How does a small helical protein hold on to an EAL domain? Our target is an EAL domain-containing protein from the Telluria group, and the sequence shown may be only one domain of it. Our binder is a 71-residue minibinder with four helices.

Target sequence: MIGNALELGQFELWCQPHVTARDGSVSGVQASVRWRHPERGVLAFPAFADALAAQGLQQVFVLHMVCDALAALRMWEADGFSLALELSVPLPLTPSLAAEIDGLLAQAGVAPQRLVLRESEAAGCCEVSNLLDWLHVCEAGCAHAAGDFIVAPQPMQVLPAALRRWQASYSVMSAADAFS

Starting binder sequence: MSKAEKFAEKMKELLKEEGLSEKDIKKVVALAAAIAFEITGSEEELDKAFENAPEIKEKALKEYEEYKKKQ

Here is the predicted structure of the unmutated complex.
Amino acid sequence: MIGNALELGQFELWCQPHVTARDGSVSGVQASVRWRHPERGVLAFPAFADALAAQGLQQVFVLHMVCDALAALRMWEADGFSLALELSVPLPLTPSLAAEIDGLLAQAGVAPQRLVLRESEAAGCCEVSNLLDWLHVCEAGCAHAAGDFIVAPQPMQVLPAALRRWQASYSVMSAADAFS
Amino acid sequence: MSKAEKFAEKMKELLKEEGLSEKDIKKVVALAAAIAFEITGSEEELDKAFENAPEIKEKALKEYEEYKKKQ
Repeated sequence: MIGNALELGQFELWCQPHVTARDGSVSGVQASVRWRHPERGVLAFPAFADALAAQGLQQVFVLHMVCDALAALRMWEADGFSLALELSVPLPLTPSLAAEIDGLLAQAGVAPQRLVLRESEAAGCCEVSNLLDWLHVCEAGCAHAAGDFIVAPQPMQVLPAALRRWQASYSVMSAADAFS
Repeated sequence: MSKAEKFAEKMKELLKEEGLSEKDIKKVVALAAAIAFEITGSEEELDKAFENAPEIKEKALKEYEEYKKKQ
């Protein structure tokens, strides 16, 4: 069942950038998987984690998602964005799985530092829902911030356009703030 | 002056009658600039927000008052 969904291209990565409070620059990108289920709509990982494990497909799934992440990193690079990506995966990395992933990185020509695998989504990021949250984060000196005010979670292919919009927004806010 | 700076200047003028501290004016101006950018979509189009500056001011003030309640 889930194996067929992989072959049918029903999984996609969604991502959200993290920015620094100091200058608005991108410090990294967090990615997680979505399942575009034909009957249930878009599902987050918790909704299908048990089915994945029960079918013994976690390793195949991780390798498939790594391939998609590498393709995105190369696409972003071609569009002028040299980014680091953090990908949430459903299992601890064994030495065997890590070696396979290293092979995929080498084959794709992607530096290992550009892809970080974690069992859970990133922590230690200041949540920014609105401009006032952003102003507070800037005053407090938070190193990393993310949230819908900056860029909401979205498919990997639209990230360059979203970052250009954020950069323009940051530039306007910075100019207005400095003038005041 | 950039278009962002011109908009900030207009907004400061509109806010002088509100009795706000300099710190509060700075935050409301930043809010207003962000709202103006959201409406126009680019800095190049930012002067289109000038005719809506009073409405943008009121929206920024309302959001700022809600922020202060969370403090």

Everything here is computed, not measured: the complexes are predicted structures, and each verdict on binding is read from how convincing the predicted interface looks.

Where does the starting design sit? Helix 2 runs through the middle of the modelled interface. Its L31 rests on the target's L131 and L132, A34 on L131 and M173, and F37 on A168, S169 and V172. At one end, K27 lies against L135, and K26 hydrogen-bonds to the backbone of D177. Helix 1 brings A4 to V172 and E5, A8 and E9 to F179. E43 on helix 3 also meets V172, and Y67 on helix 4 covers L132. This is our first baseline.

## A4G, V29L and E63F

Would A4G, V29L and E63F together be predicted to disrupt binding to the target? In the baseline, A4 packs against V172, V29 grazes A176 and S180, and E63 just reaches L132.

Yes, binding is predicted to be badly disrupted, and the baseline stands. The model finds no placement it trusts, so there are no new contacts to read. Glycine tends to loosen a helix, which may contribute, but three substitutions came at once.

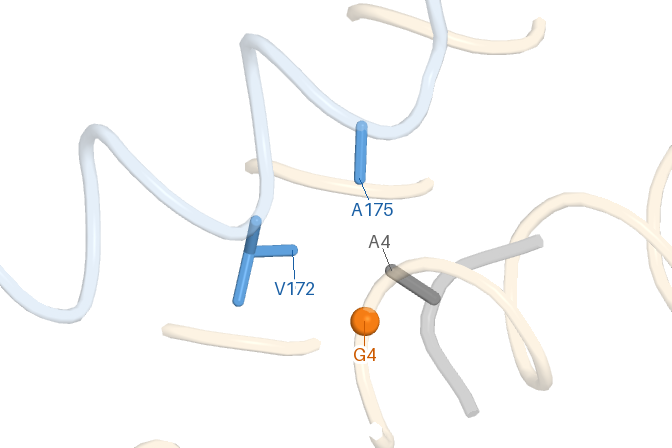
A4G, with the old side chain in gray, the new one in orange and the target's V172 and A175 in blue. The close-ups each come from a single predicted structure, whose polar contacts are dashed; some don't hold up in repeat predictions, and the text doesn't count them.

## E5R, E9K and E43D

Would you be so kind as to tell me whether this candidate is predicted to bind more tightly or more loosely than the baseline? E5 and E9 both lie against the target's F179, and E43 against V172.

More loosely, by prediction, so the baseline is unchanged. Again no dependable pose emerges. Reversing two charges on helix 1 is a plausible cause, though E43D could share the blame.

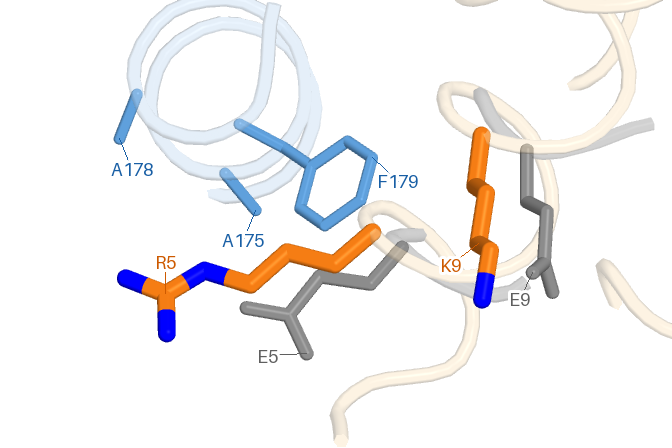
E5R and E9K, near the target's A175, A178 and F179.

## E5K, E9V and L31F

Suppose we are deciding whether to order this candidate: is it predicted to be better or worse than the baseline? E5 and E9 start on F179, while L31, on helix 2, sits on L131 and L132.

Much worse, the model expects, and we keep the baseline. The binder has no reliable placement. Phenylalanine is greasy like leucine but bulkier and more rigid, so it may fit poorly here; the helix 1 changes cloud that reading.

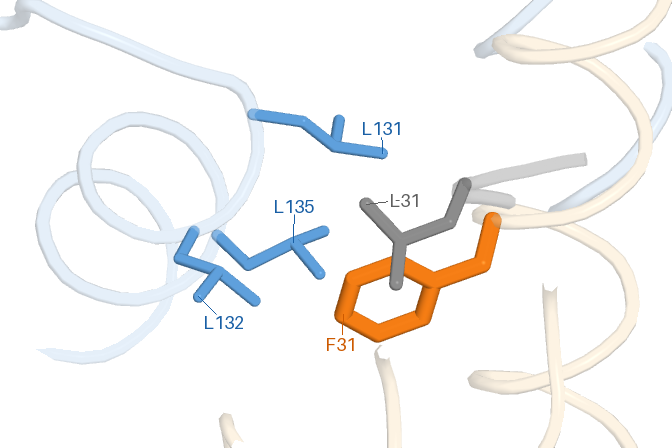
L31F, with the target's L131, L132 and L135.

## E45D and Y67W

Do E45D and Y67W make this a better binder, as far as the model can tell? E45, on helix 3, has no steady partner on the target. Y67, on helix 4, packs against L132.

No, a worse one is predicted, and the baseline holds. Without a trustworthy pose, the contacts cannot say why. Tryptophan is aromatic like tyrosine, so the loss isn't obvious from chemistry alone.

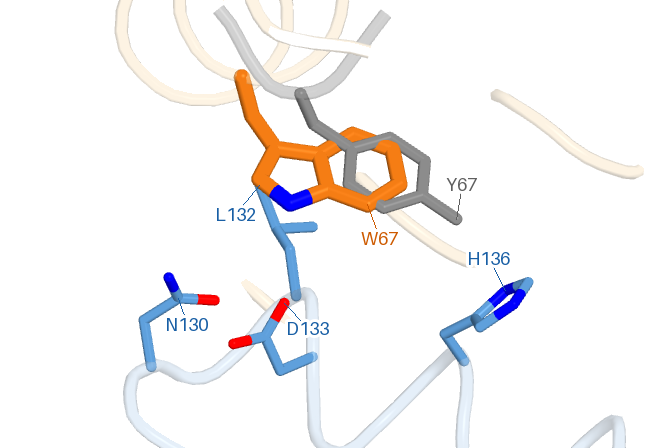
Y67W, with the target's N130, L132, D133 and H136.

## E63W and Y67Q

What if helix 4 trades its aromatic residue for one four positions earlier? Is the E63W, Y67Q candidate predicted to bind more tightly than the baseline? E63 only brushes L132, while Y67 packs on it.

No, less tightly, according to the prediction, and the baseline remains. No convincing pose is found. Glutamine lacks the ring that covers L132, and W63 apparently doesn't make up for it.

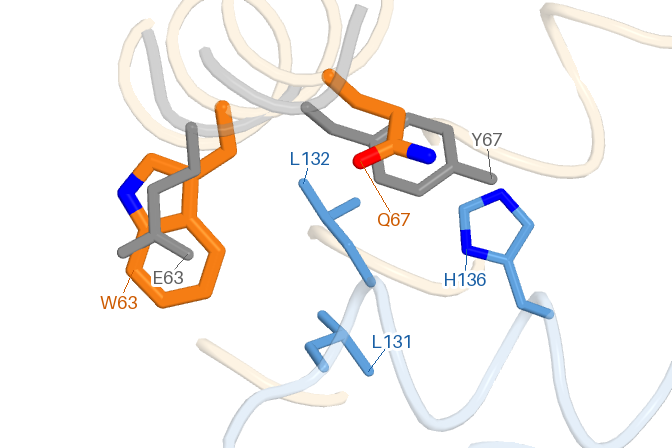
Y67Q and E63W, with the target's L131, L132 and H136.

## A4G, E9W and K27R

Would A4G, E9W and K27R be expected to disrupt binding? A4 touches V172, E9 touches F179, and K27 lies along L135.

Yes, the model predicts weaker binding, so the baseline stays. It offers no pose worth interpreting. K27R keeps the positive charge, which makes the glycine or the large tryptophan likelier suspects, but nothing separates them.

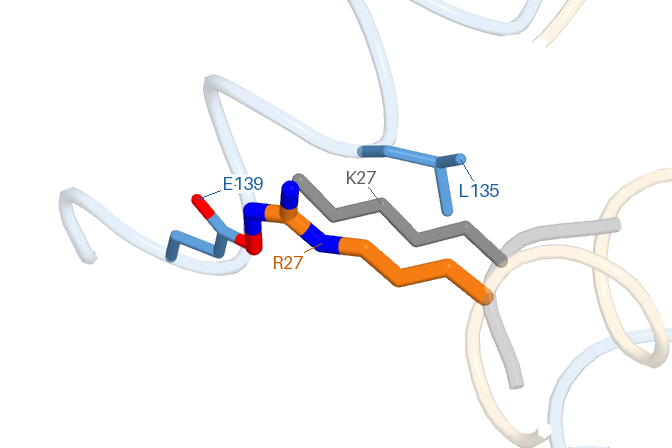
K27R, with the target's L135 and E139.

## A33L, A34Q and Y67W

Is this candidate predicted to bind more tightly or more loosely than the baseline? On helix 2, A33 barely meets V172 and A176, while A34 packs on L131 and M173. Y67 covers L132.

Far more tightly, by prediction, and it becomes the new baseline. L33 now packs on V172, M173, A175 and A176. Q34 keeps A34's contacts, and W67 reaches L132 and H136 and hydrogen-bonds to D133. K23 gains a salt bridge with E139, while M1 and E5 let go of F179. Leucine's added greasy surface is a likely help, but the three substitutions are not separated.

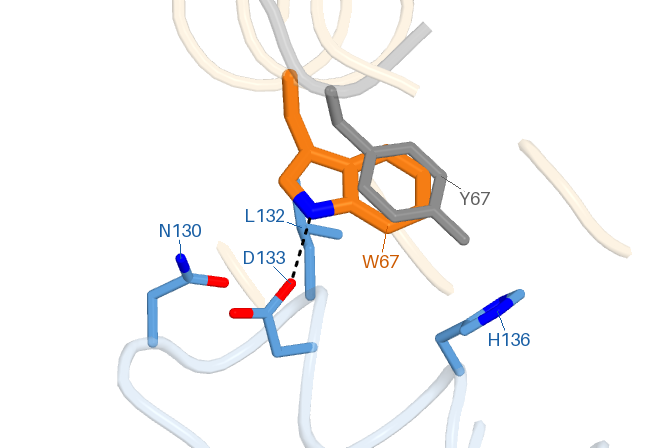
Y67W, with the target's N130, L132, D133 and H136.

## E5D and L33M

If we were choosing whether to order this candidate, would the model call it better or worse than the baseline? E5 now only skims A175, and L33 packs on V172, M173, A175 and A176.

Neither; binding is predicted to be about the same, and the baseline is kept. D5 still skims A175. M33 holds V172 and M173 but gives up the two alanines, while L46 picks up V172. Methionine is similar to leucine in size and greasiness, which may be why little changes.

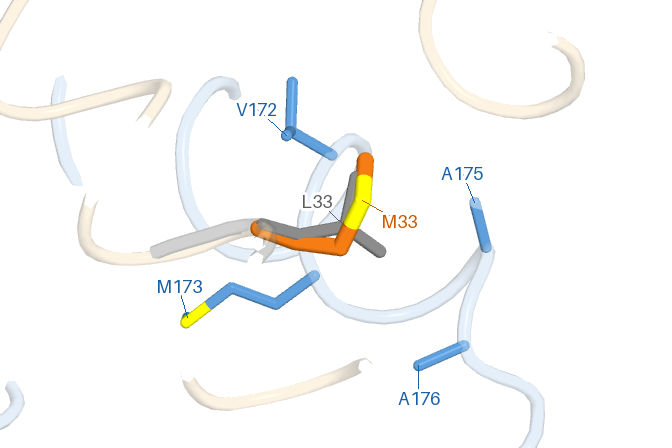
L33M, with the target's V172, M173, A175 and A176.

## A8Y, V29R and L31K

Does this trio make a better binder, by prediction? A8 rests on A175, V29 on A176, and L31 on L131 and L132.

No, a much worse one is expected, and the baseline stands. The whole pose shifts. Y8 finds A176 and F179, but R29 merely grazes F179 and S180, K31 hardly meets its two leucines, and L33 loses V172 and M173. Placing a charge against L131 and L132 is a likely part of the problem.

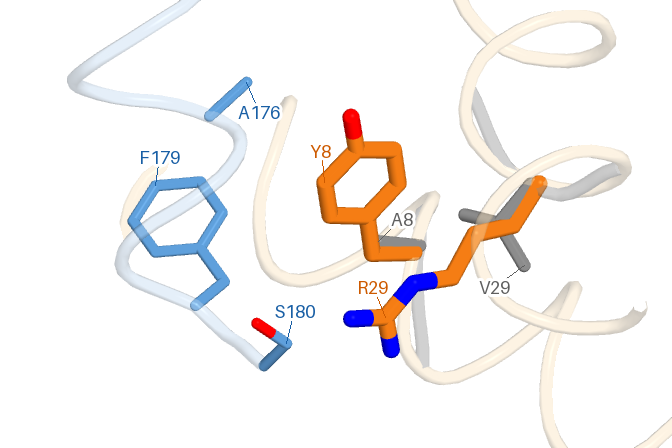
A8Y and V29R, with the old binder laid onto the new pose and the target's A176, F179 and S180.

## N52K and W67Y

Is the N52K, W67Y candidate predicted to bind more tightly than the baseline? N52, in a loop, has no steady partner on the target. W67 packs on L132 and H136 and hydrogen-bonds to D133.

Yes, more tightly, the model predicts, and this is the new baseline. K52 still touches nothing steadily. Y67 packs on N130 and L132 and keeps the hydrogen bond to D133. K12 gains a salt bridge with D177, while K23 and K27 lose theirs with E139. Tyrosine offers both a ring and a polar group in less bulk, which may suit this spot.

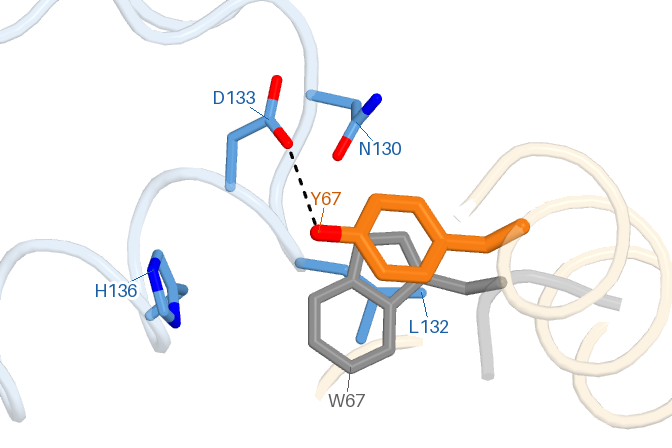
W67Y, with the target's N130, L132, D133 and H136.

## A8Y and F37A

Would A8Y and F37A be predicted to disrupt binding? A8 just touches A175. F37, on helix 2, packs on R165, A168, S169 and V172.

Yes, severely, by prediction; the baseline is unchanged. No credible pose survives. Alanine removes the ring that met four target residues, a probable cause, although Y8 came along too.

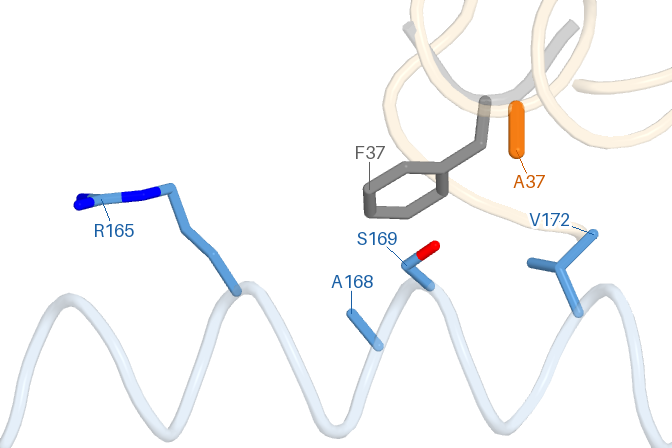
F37A, with the target's R165, A168, S169 and V172.

## A4I and Q34E

Is this candidate expected to bind more tightly or more loosely than the baseline? A4 packs on V172, and Q34 on L131 and M173.

Much more loosely, the prediction says, so we keep the baseline. The model cannot settle the binder with confidence. Q34E is nearly the same size but adds a negative charge beside two greasy residues, which may hurt; the bulkier I4 may too.

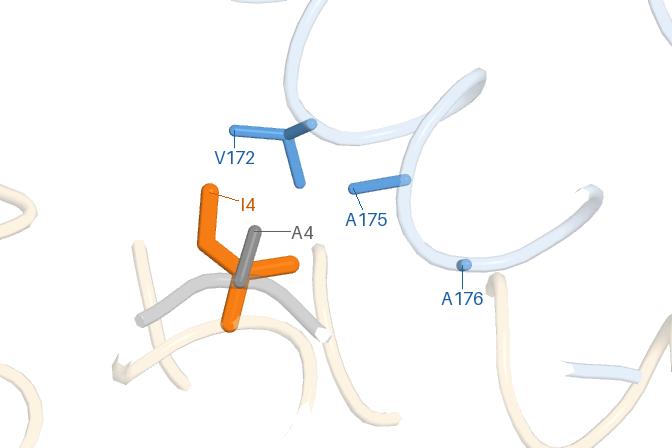
A4I, with the target's V172, A175 and A176.

## E43W and L46I

Is this one predicted to be worth ordering over the baseline? On helix 3, E43 packs on V172 and L46 grazes it.

It looks worse; binding is predicted to drop, and the baseline stays. Yet W43 touches S169, V172 and M173 and hydrogen-bonds to S169. Elsewhere, A4 loses V172, and K12 and K26 lose D177. The large tryptophan may gain locally at the expense of the rest.

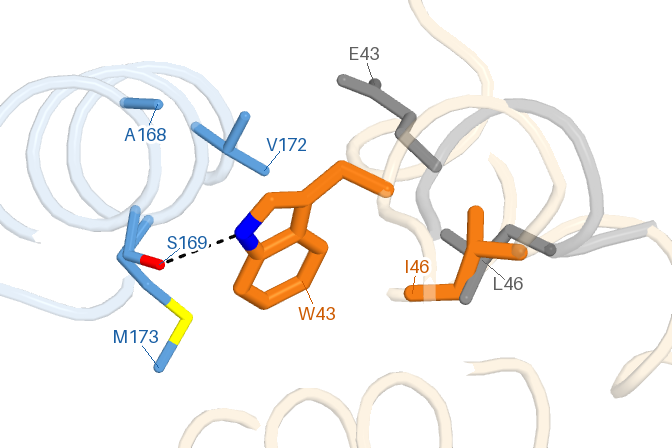
E43W and L46I, with the old binder laid onto the new pose and the target's A168, S169, V172 and M173.

## L31V, E38D and E43R

Do these three make a better binder in the model's eyes? L31 packs on L131 and L132, E38 has no steady partner, and E43 packs on V172.

No, a worse one, by prediction, and the baseline holds. That happens despite new salt bridges from D38 to R165, K26 to D177, and K23 and K27 to E139, plus a hydrogen bond from R43 to S171. V31 keeps L132 but loses L131, and K12 loses D177. Valine's smaller side chain may leave the leucines less well covered.

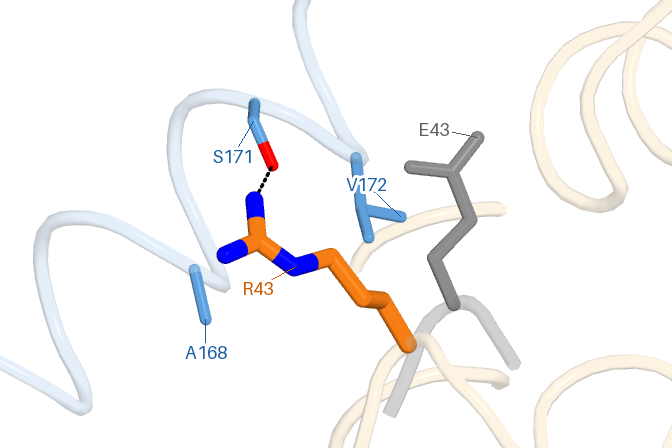
E43R, with the target's A168, S171 and V172.

## K23R, L33A and Y67F

Is this candidate predicted to bind more tightly than the baseline? K23 has no steady contact, L33 packs on V172, M173, A175 and A176, and Y67 meets N130, L132 and D133.

No, far less tightly, the model predicts; the baseline remains. The pose moves. R23 pairs with E139, but A33 only brushes V172 and A176, and F67 packs on L132 and H136 without the hydrogen bond to D133. Lost greasy surface at 33 and lost polarity at 67 are both plausible causes.

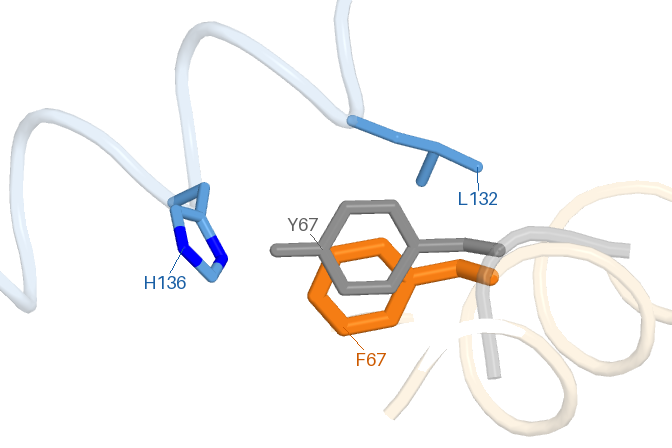
Y67F, with the old binder laid onto the new pose and the target's L132 and H136.

## A8L, K26I and Q34M

Would A8L, K26I and Q34M be expected to disrupt binding? A8 skims A175, K26 packs on D177 and A178, and Q34 on L131 and M173.

Yes, heavily, by prediction, and the baseline stays. There is no pose to rely on. K26I removes a positive charge beside the negative D177, one likely cost among three changes.

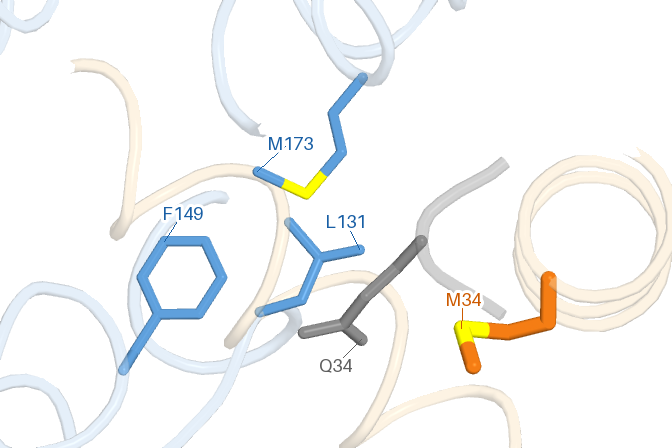
Q34M, laid onto the earlier design's pose, with the target's L131, F149 and M173.

## L46I and Y67N

Is this candidate predicted to be a tighter or a looser binder than the baseline? L46 grazes V172, and Y67 packs on N130 and L132 and hydrogen-bonds to D133.

Looser, the model expects, so the baseline is kept. I46 packs on V172 and K26 gains a salt bridge with D177, but N67 keeps only L132, and K12 loses D177. Asparagine is polar but has no ring, which may explain the drop.

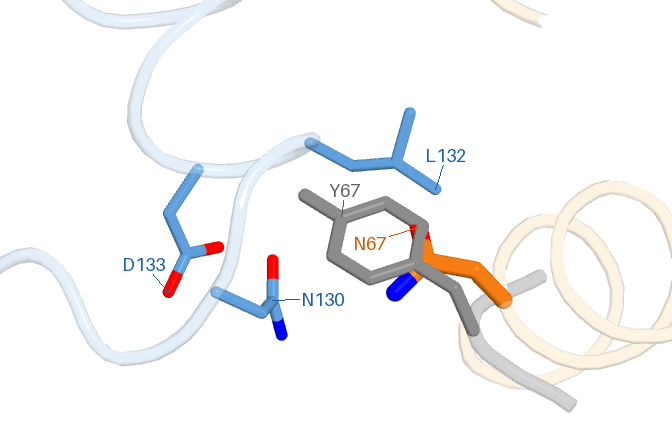
Y67N, with the target's N130, L132 and D133.

## What this target wants from a binder

The best design overall is the one carrying A33L, A34Q and N52K relative to the start, with tyrosine back at 67. It is predicted to bind far better than the starting design.

Final binder sequence: MSKAEKFAEKMKELLKEEGLSEKDIKKVVALALQIAFEITGSEEELDKAFEKAPEIKEKALKEYEEYKKKQ

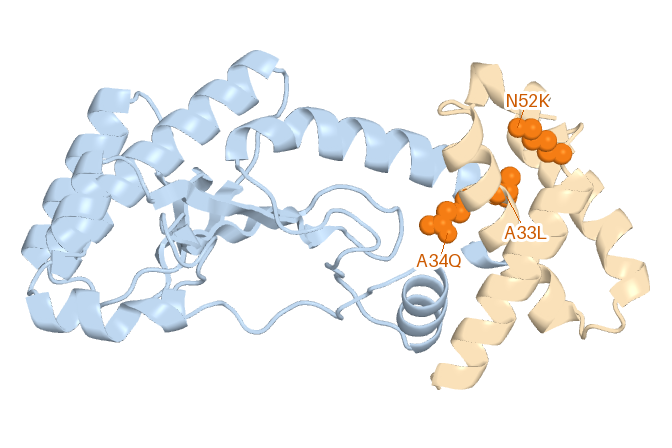
The whole final complex, with the target in pale blue, the binder in pale orange and the side chains that differ from the start as orange spheres.

So what do the predictions favor? First, a greasy helix 2. Leucine at 31 covers L131 and L132, and phenylalanine, lysine and valine all appear in weaker candidates. Position 33 wants leucine or the similar methionine against V172 and M173; alanine there accompanies a large loss. F37 seems worth keeping for its broad contact around V172. Glutamine at 34 belongs to the best design, while glutamate and methionine appear in poor ones.

On helix 4, position 67 favors a ring with a polar group, able to cover L132 and reach D133. Tyrosine does best in the final setting; tryptophan's record is mixed, and phenylalanine, glutamine and asparagine all come with losses.

Near D177, positive charge looks useful: K12 pairs with it in the best design, and K26 lies close by. Salt bridges to E139 are a poorer guide, since they come and go without tracking the outcome.

What should we avoid? Probably glycine or isoleucine at 4, bulk at 8, and replacements for E43, even ones that add contacts. Most of these substitutions were tried in company, so treat each as a lead to test alone. And whether any of these designs truly binds remains unknown.